Student: The target is a DUF559 domain-containing protein from Leucobacter, possibly just one domain of it: MLHGCPIALSPEPHVSILRPGSRATARGAIGHTHAAPLMPWRHGESGAPLVSPMLALTQAAAVLPFRELVVAADHLIRPRRERAGGPIVTLEGLRDAARGACTRGSRRARAAIELARPGAESRMETLLRLLMVAFGIPELPLQVDVHDALGRWIGRCDMAELERRIIVEYDGEQHRTSDEQYTRDANRIAAAQDAGFRVLRFRWSDVTRTPRATAQRIAAALGVPLVPPGDPLRGFLAER

The starting design is a 72-residue minibinder: RWRLPEAYMVNGYALAFFDNDDGDLVLVLAPAESVEVDGDITTITLPDGSVLVIRIDNERDELSINRYPRRR

Modelled complex:
């Protein structure tokens, strides 16, 4: 059908602003938006409701593959411990909202929330973690502080298993913009290796083009078998 | 300070995330022809030819979102 298709006739952006009373504004200055309510939200001040984290996920669930729902959920629940106003979204808060939802896409959104973990700082970190889950590799702690034999802090790693001294990271070298940042990263990795850690770093192509080989390397380092992919991640990256 | 955004195309949609040191978060999901990040400016081109412009001003610690019609 071309006549009456909402997608062809109604290209409407959705904007969700969580805590818009600070420094974010959104204007439908020209045209309109199907924005989530652009209401101020302040923890402990006004009692205003959260600007629709479940609505955002439910809308995404109608149009995006499952992996991207988990990406969005991870982004919503990322720890933001430095703000004075307290947390905007917690994993438990998102789960509670999901238990009450009974709308189109809410089943997919709830499933994505169950796979969401606080700690991923980018899409590709989430996708690397989901790759592990998809192949039955045990989940590792996220954002792990690693220390040398003298107790000196080496750095915070995407994922680590401290007893086996395994670090698993997504390497976004494509995003480095300075020699200083490159040097700090290299020094961190060298220090971890000197402390006896095996550092497994993966790039975009490892996750997107050769996910099984990536899973095999991680599983081998952890001493665990691979398990064929199952629901809800059957066909990871192949899902449209 | 607003951080560098993460913005990309999936299935004919633009998905964009903006956050700052105070823990504010802006999520954009839009049907889109393209999304481009150029420094403090993120531009989402909508299917009707209009553009959604998300601008970061870190001297004022502000983020604005405006929609403009197709250029003449």
């Amino acid at each position: 059908m071309l006549h009456g298709c909402p997608i062809a006739l109604s290209p409407e952006p959705h904007v969700s602003i969580l805590r818009p009373g600070s420094r974010a504004t959104a204007r439908g200055a020209i045209g309109h938006t199907h924005a989530a309510p652009l209401m101020p939200w302040r923890h402990g001040e006004s009692g205003a409701p959260l600007v629709s984290p479940m609505l955002a996920l439910t809308q995404a669930a109608a149009v995006l593959p499952f992996r991207e729902l988990v990406v969005a959920a991870d982004h919503l629940i990322r720890p933001r411990r430095e703000r004075a106003g307290g947390p905007i979204v917690t994993l438990e808060g998102l789960r509670d909202a999901a238990r009450g939802a009974c709308t189109r896409g809410s089943r997919r959104a709830r499933a994505a929330i169950e796979l969401a973990r606080p700690g991923a700082e980018s899409r590709m970190e989430t996708l690397l973690r989901l790759l592990m889950v998809a192949f039955g590799i045990p989940e590792l702690p996220l954002q792990v502080d690693v220390h040398d034999a003298l107790g000196r802090w080496i750095g915070r790693c995407d994922m680590a298993e401290l007893e086996r001294r395994i670090i698993v990271e997504y390497d976004g070298e494509q995003h480095r913009t300075s020699d200083e940042q490159y040097t700090r990263d290299a020094n961190r990795i060298a220090a971890a290796q000197d402390a006896g850690f095996r550092v497994l770093r993966f790039r975009w192509s490892d996750v997107t083009r050769t996910p099984r080989a990536t899973a095999q390397r991680i599983a081998a380092a952890l001493g665990v078998p691979l398990v064929p992919p199952g629901d809800p991640l059957r066909g990871f990256l192949a899902e449209r | 300070r607003w951080r560098l955004p993460e913005a990309y195309m999936v299935n004919g949609y633009a998905l964009a995330f903006f956050d700052n040191d105070d823990g504010d978060l802006v999520l954009v999901l839009a049907p889109a022809e393209s999304v481009e990040v150029d420094g403090d400016i993120t531009t989402i081109t909508l299917p009707d030819g209009s553009v959604l412009v998300i601008r970061i001003d870190n001297e004022r610690d502000e983020l604005s979102i405006n929609r403009y019609p197709r250029r003449r």

Where do they meet?

Tutor: The binder's third strand pairs, backbone to backbone, with the target strand running from His14 to Leu18. Its first two strands reach a helical surface that includes target Val63, Glu68, Ala72 and His75, with Arg78 and Arg80 nearby. All structures and binding outcomes here are computed, not measured.

Student: Take Val10Phe + Phe17Ile + Leu52Ser. Binder Val10 rests against target Leu64, Pro65 and Glu68, Phe17 lies on target Ala72 and His75, and Leu52 grazes target Pro13.

Tutor: Predicted affinity falls sharply, and no reliable complex emerges. Phenylalanine may crowd position 10, or isoleucine may cover the helix poorly, but the effects can't be separated.

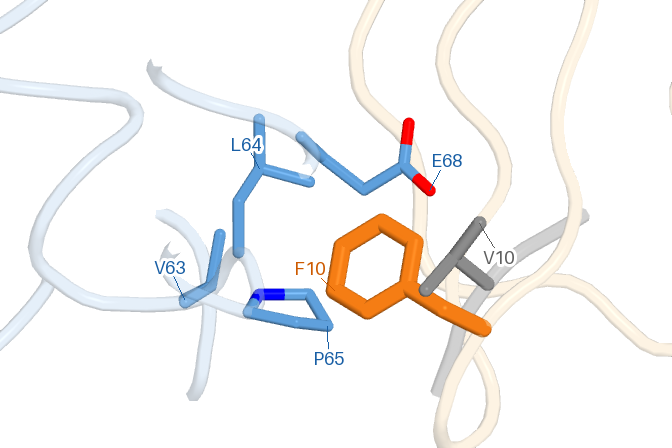
Binder Val10Phe near target Val63, Leu64, Pro65 and Glu68, with the old side chain gray, the new one orange and target residues blue. Dashes in these pictures mark polar contacts in a single prediction; the text counts only contacts that most of the models share.

Student: What about Glu36Arg + Asn66Thr? Binder Glu36 has no lasting target contact, and Asn66 only brushes target Ala29.

Tutor: This variant ranks lower. Arg36 finds no steady partner, while Thr66 meets target Leu38. Binder Arg3 gains a salt bridge to target Glu82 but also approaches the like-charged Arg80. These contacts don't clearly explain the result.

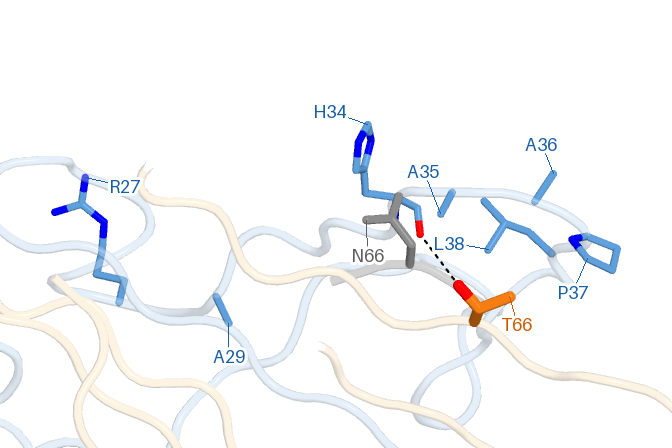
Binder Asn66Thr near target Ala29, Pro37 and Leu38.

Student: In Val10Asn + Tyr13Leu + Asp61Tyr, the binder's Val10 starts beside target Leu64 and Pro65, Tyr13 leans on target Val63, and Asp61 has no regular partner.

Tutor: The predicted loss is large, and the binder's placement becomes uncertain. Polar asparagine may suit that largely nonpolar patch badly, though either other change could be responsible.

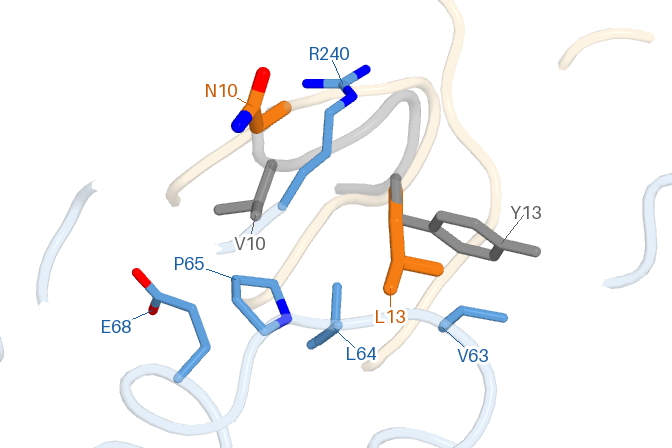
Binder Val10Asn + Tyr13Leu, laid onto the earlier design's pose, near target Val63, Leu64, Pro65 and Glu68.

Student: And Phe17Met + Leu46Met? Binder Phe17 covers target Ala72 and His75, and Leu46 touches target Pro13.

Tutor: The ranking hardly moves, so the starting sequence remains the working design. Met17 keeps His75 but loses Ala72, Met46 keeps Pro13, and binder Glu6 gains a salt bridge to target Arg78. Flexible, nonpolar methionine seems a passable substitute at both positions.

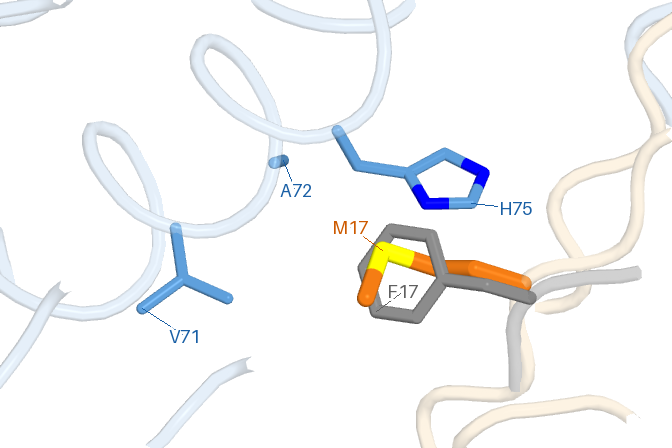
Binder Phe17Met beside target Val71, Ala72 and His75.

Student: How does Leu27Val + Arg60Tyr fare? Binder Leu27 forms a backbone hydrogen bond with target Ser16, while Arg60 has no stable contact.

Tutor: It is disfavored by the calculation. Val27 retains the backbone bond and Tyr60 finds no steady partner, but the binder shifts. A shorter side chain at 27 may fill the space less well, although the contacts don't establish that.

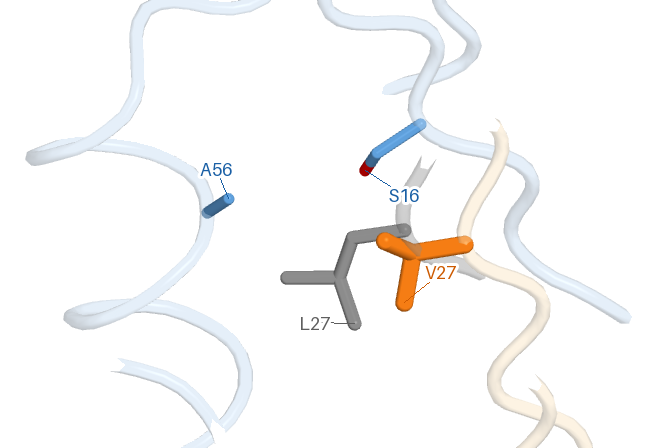
Binder Leu27Val near target Ser16 and Ala56.

Student: Consider Tyr8Phe + Leu63Ile. Binder Tyr8 hydrogen-bonds to target Glu68 and lies against Arg123, and binder Leu63 pairs its backbone with target Thr25.

Tutor: By the model, this is far less likely to bind, and no dependable arrangement appears. Phenylalanine lacks the hydroxyl that meets Glu68, and isoleucine branches closer to the backbone, but this pair can't tell us which matters.

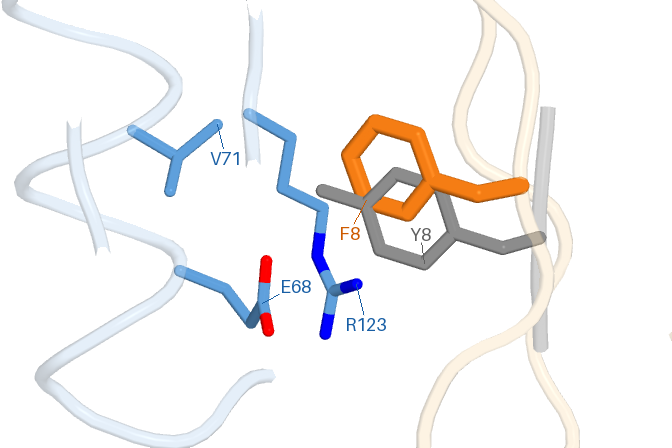
Binder Tyr8Phe near target Glu68, Val71 and Arg123.

Student: What happens with Glu6Ala + Glu62Tyr? Binder Glu6 sits against target Ser122 and Arg123 and hydrogen-bonds to the latter's backbone. Glu62 has no consistent contact.

Tutor: Predicted affinity drops steeply, leaving the docking unresolved. Alanine cannot make that side-chain hydrogen bond, which may contribute. Both changes also remove negative charge from a binder facing an arginine-rich target.

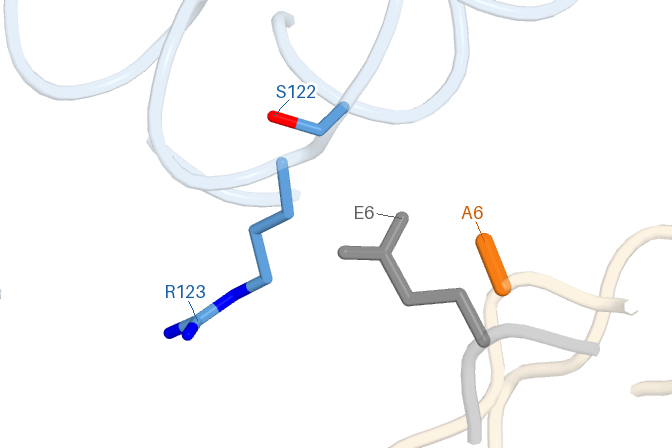
Binder Glu6Ala beside target Ser122 and Arg123.

Student: Now Asp19Glu + Asp24Tyr. Binder Asp19 forms salt bridges with target Arg78 and Arg80. Asp24 lies against target Arg19, pairs with its charge and hydrogen-bonds to target Ser22.

Tutor: Predicted affinity rises, and this becomes the working design. Glu19 keeps both salt bridges, while Tyr24 trades the polar bonds for packing against target Arg19, Trp41 and His43. The binder shifts, and its Trp2 reaches Trp41 and its Asp22 bonds to His43. The ring's broad surface may outweigh the lost charge pair, though neither change is isolated.

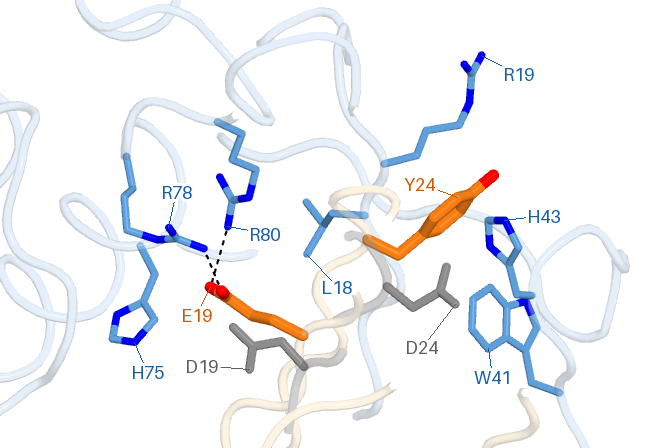
Binder Asp24Tyr + Asp19Glu among target Arg19, Trp41, His43, Arg78 and Arg80.

Student: On that background, what about Tyr8Phe + Glu19Asp + Leu52Phe? Binder Tyr8 meets target Glu68 and Arg123, Glu19 bridges target Arg78 and Arg80, and Leu52 now rests on target Pro13.

Tutor: That gives a large predicted loss. Phe8 keeps Arg123 but loses the Glu68 bond, Asp19 holds both bridges, and Phe52 touches Pro13 and target Val15. The bulkier residue at 52 may disturb the fit despite its extra contact, but that is tentative.

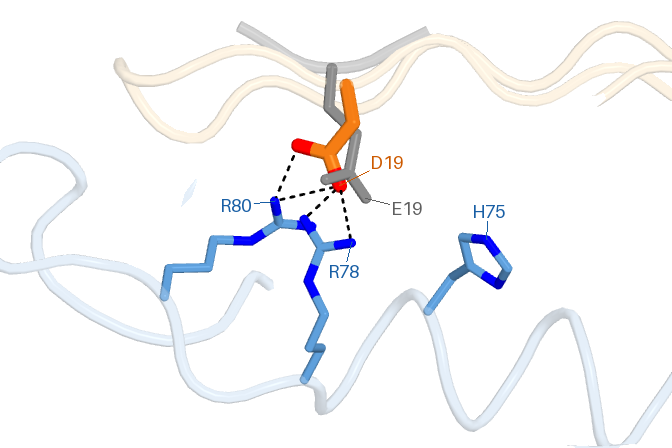
Binder Glu19Asp near target His75, Arg78 and Arg80.

Student: Take Glu6Ser + Gly23Glu + Leu63Lys. Binder Glu6 now hydrogen-bonds to target His75 as well as Arg123's backbone. Gly23 skims target Pro20, Ala84 and Ile88, among others, and Leu63 makes a backbone bond with target Trp41.

Tutor: The variant ranks much lower, without a trustworthy binding position. Serine may be too short for Glu6's partners, glutamate may not fit where glycine did, and lysine could unsettle the binder's strand. Any of these might contribute.

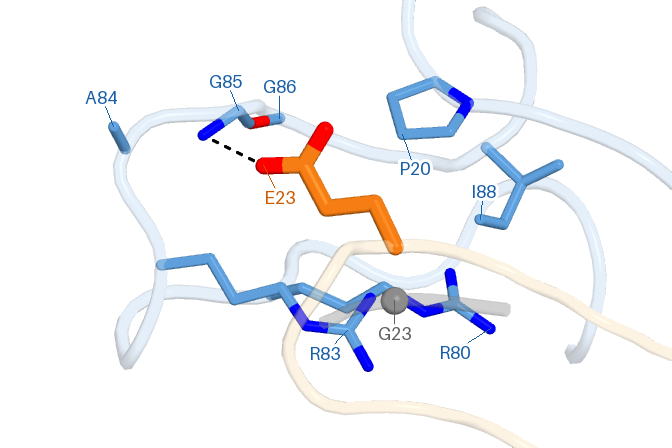
Binder Gly23Glu near target Pro20, Arg80, Ala84 and Ile88.

Student: And Tyr13Arg + Leu27Met + Pro31Lys? Binder Tyr13 contacts target Val63, Leu27 pairs with target Ser16, and Pro31 lies on target Pro11.

Tutor: The calculation favors it, and all three changes enter the working design. Arg13 keeps Val63 and adds a salt bridge to target Glu12, while binder Arg67 loses its own bridge there. Met27 retains the backbone pairing and reaches target Ala72. Lys31 bonds to Glu12 through its backbone, plausibly because it has the amide hydrogen that proline lacks. The credit belongs to the set.

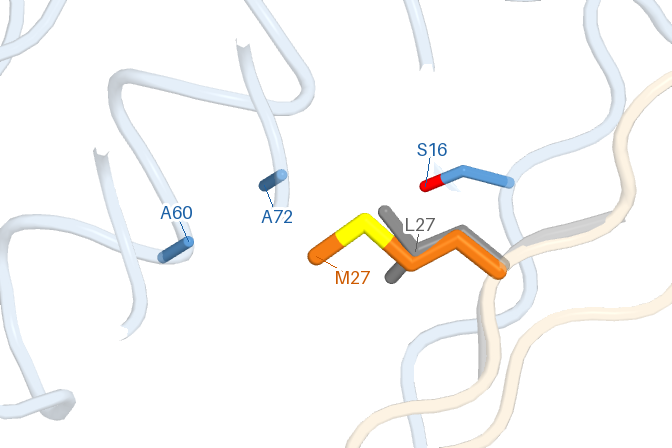
Binder Leu27Met near target Ser16, Ala60 and Ala72.

Student: What does Met27Val + Ala30Asn do? Binder Met27 contacts target Ser16 and Ala72, and Ala30 sits against target Pro13.

Tutor: The model makes binding far less likely and settles on no clear complex. Valine probably can't reach Ala72, and asparagine puts a larger, polar group against proline. Both variants with Val27 rank lower, but each carries another change.

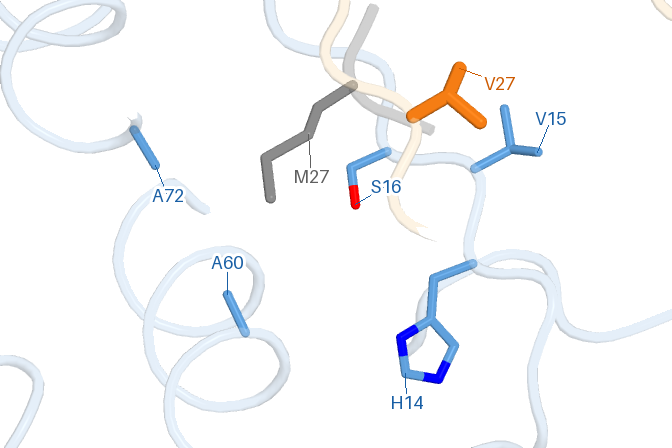
Binder Met27Val, laid onto the earlier design's pose, near target Ser16, Ala60 and Ala72.

Student: Consider Phe17Ile + Asn20Leu. Binder Phe17 now spans target Val71, Ala72 and His75, and Asn20 hydrogen-bonds to target His43.

Tutor: Predicted affinity falls a long way. Ile17 touches only His75, Leu20 meets His43 without the hydrogen bond, and binder Leu29 loses target Ala60. Methionine at 17 also touched only His75 with little predicted cost, so isoleucine's branched shape or the lost bond may matter more than coverage alone.

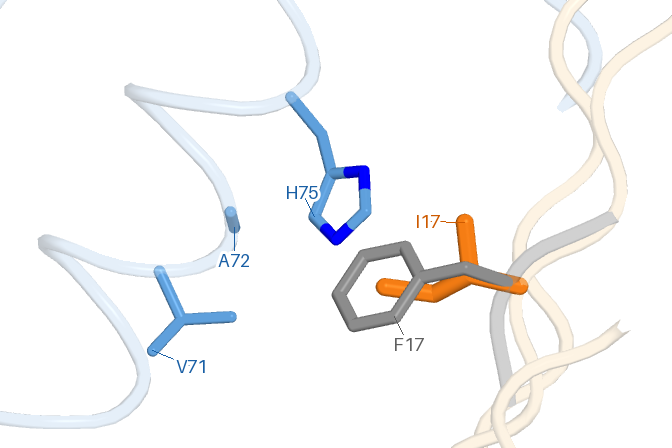
Binder Phe17Ile beside target Val71, Ala72 and His75.

Student: How about Phe17Glu + Lys31Tyr + Arg60Leu? Binder Phe17 covers that same helical patch, Lys31 bonds to target Glu12, and Arg60 sits near the like-charged target Arg42.

Tutor: It is strongly disfavored by the calculation, with no convincing placement. Burying a carboxylate against Val71 and Ala72 is a plausible cost, though the other changes cloud the picture.

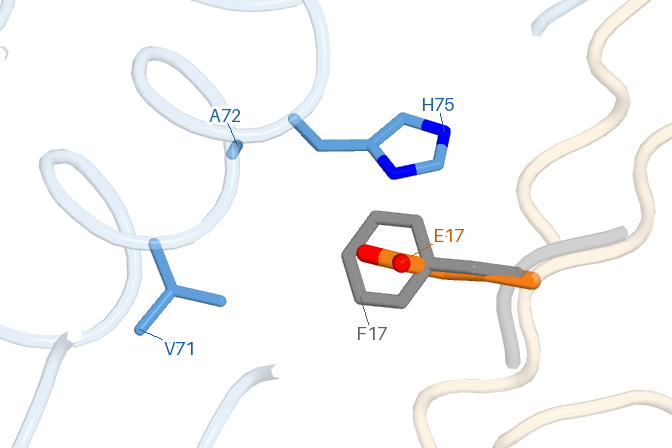
Binder Phe17Glu beside target Val71, Ala72 and His75.

Student: What of Tyr8Phe + Glu19Asp by themselves? Binder Tyr8 bonds to target Glu68 and presses against both it and Arg123. Glu19 bridges target Arg78 and Arg80.

Tutor: Predicted affinity is essentially unchanged, and the working design stays. Phe8 keeps both packing contacts, Asp19 keeps both bridges, and binder Arg3 gains bonds to target Glu121. The hydroxyl thus seems dispensable here. That casts suspicion on Leu63Ile and Leu52Phe in the earlier Phe8 variants, although their backgrounds differed.

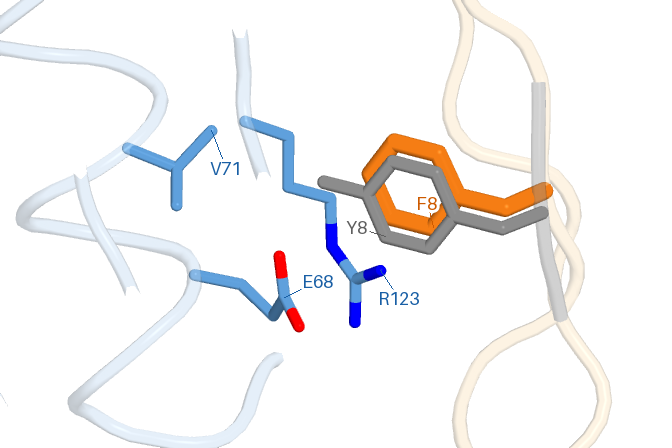
Binder Tyr8Phe near target Glu68, Val71 and Arg123.

Student: And Arg13Tyr + Glu19Asp? Binder Arg13 lies against target Val63 and Glu12, forming a salt bridge with the latter, while Glu19 pairs with target Arg78 and Arg80.

Tutor: The result is a predicted loss. Tyr13 touches target Val63 and Leu64 but gives up Glu12, the binder shifts, and its Lys31 loses the Glu12 bond too. Asp19 keeps its bridges and was tolerated alongside Phe8, so losing arginine is the likelier cause.

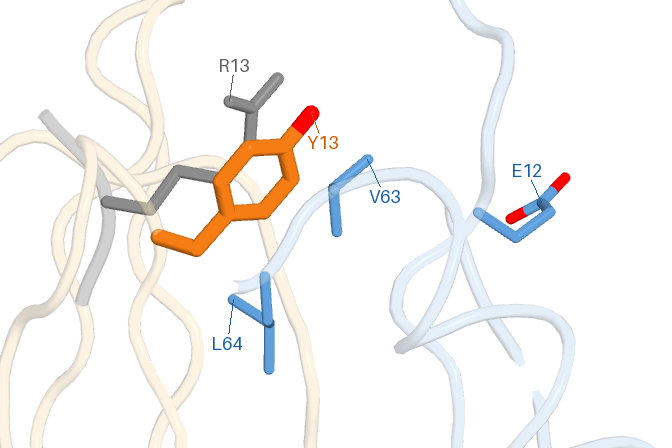
Binder Arg13Tyr near target Glu12, Val63 and Leu64.

Student: Which design comes out best overall?

Tutor: The one carrying Tyr13Arg + Asp19Glu + Asp24Tyr + Leu27Met + Pro31Lys. It ranks far above the start, and its interface is predicted with confidence: RWRLPEAYMVNGRALAFFENDDGYLVMVLAKAESVEVDGDITTITLPDGSVLVIRIDNERDELSINRYPRRR

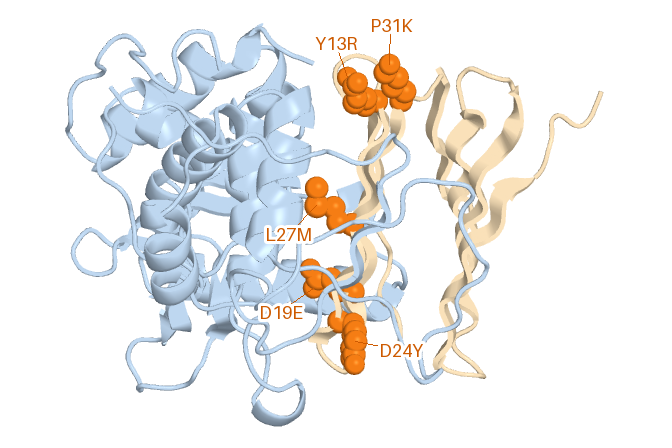
The final complex, with the target pale blue, the binder pale orange and side chains that differ from the start as orange spheres.

Student: So what does this target want from a binder?

Tutor: The predictions favor a strand whose backbone at binder positions 25, 27 and 29 pairs with target Leu18, Ser16 and His14. Nonpolar side chains accompany it, with methionine at 27 reaching target Ala72 and phenylalanine at 17 covering the same helix. Aromatic rings suit binder position 24, against target Arg19 and His43, and position 8, against target Arg123.

Around that core they favor complementary charges: arginine at binder 13 for target Glu12, and either acidic residue at 19 for target Arg78 and Arg80. The best design also has hydrogen bonds from its Glu6, Asn20 and Lys31 backbone, and keeps the compact Val10 and Ala30.

Variants ranked lower when they shortened binder 6, replaced Val10, put isoleucine or glutamate at 17, or put valine at 27, and Phe52 is suspect too. Those changes all came with others, so the predictions suggest avoiding them without proving any one harmful.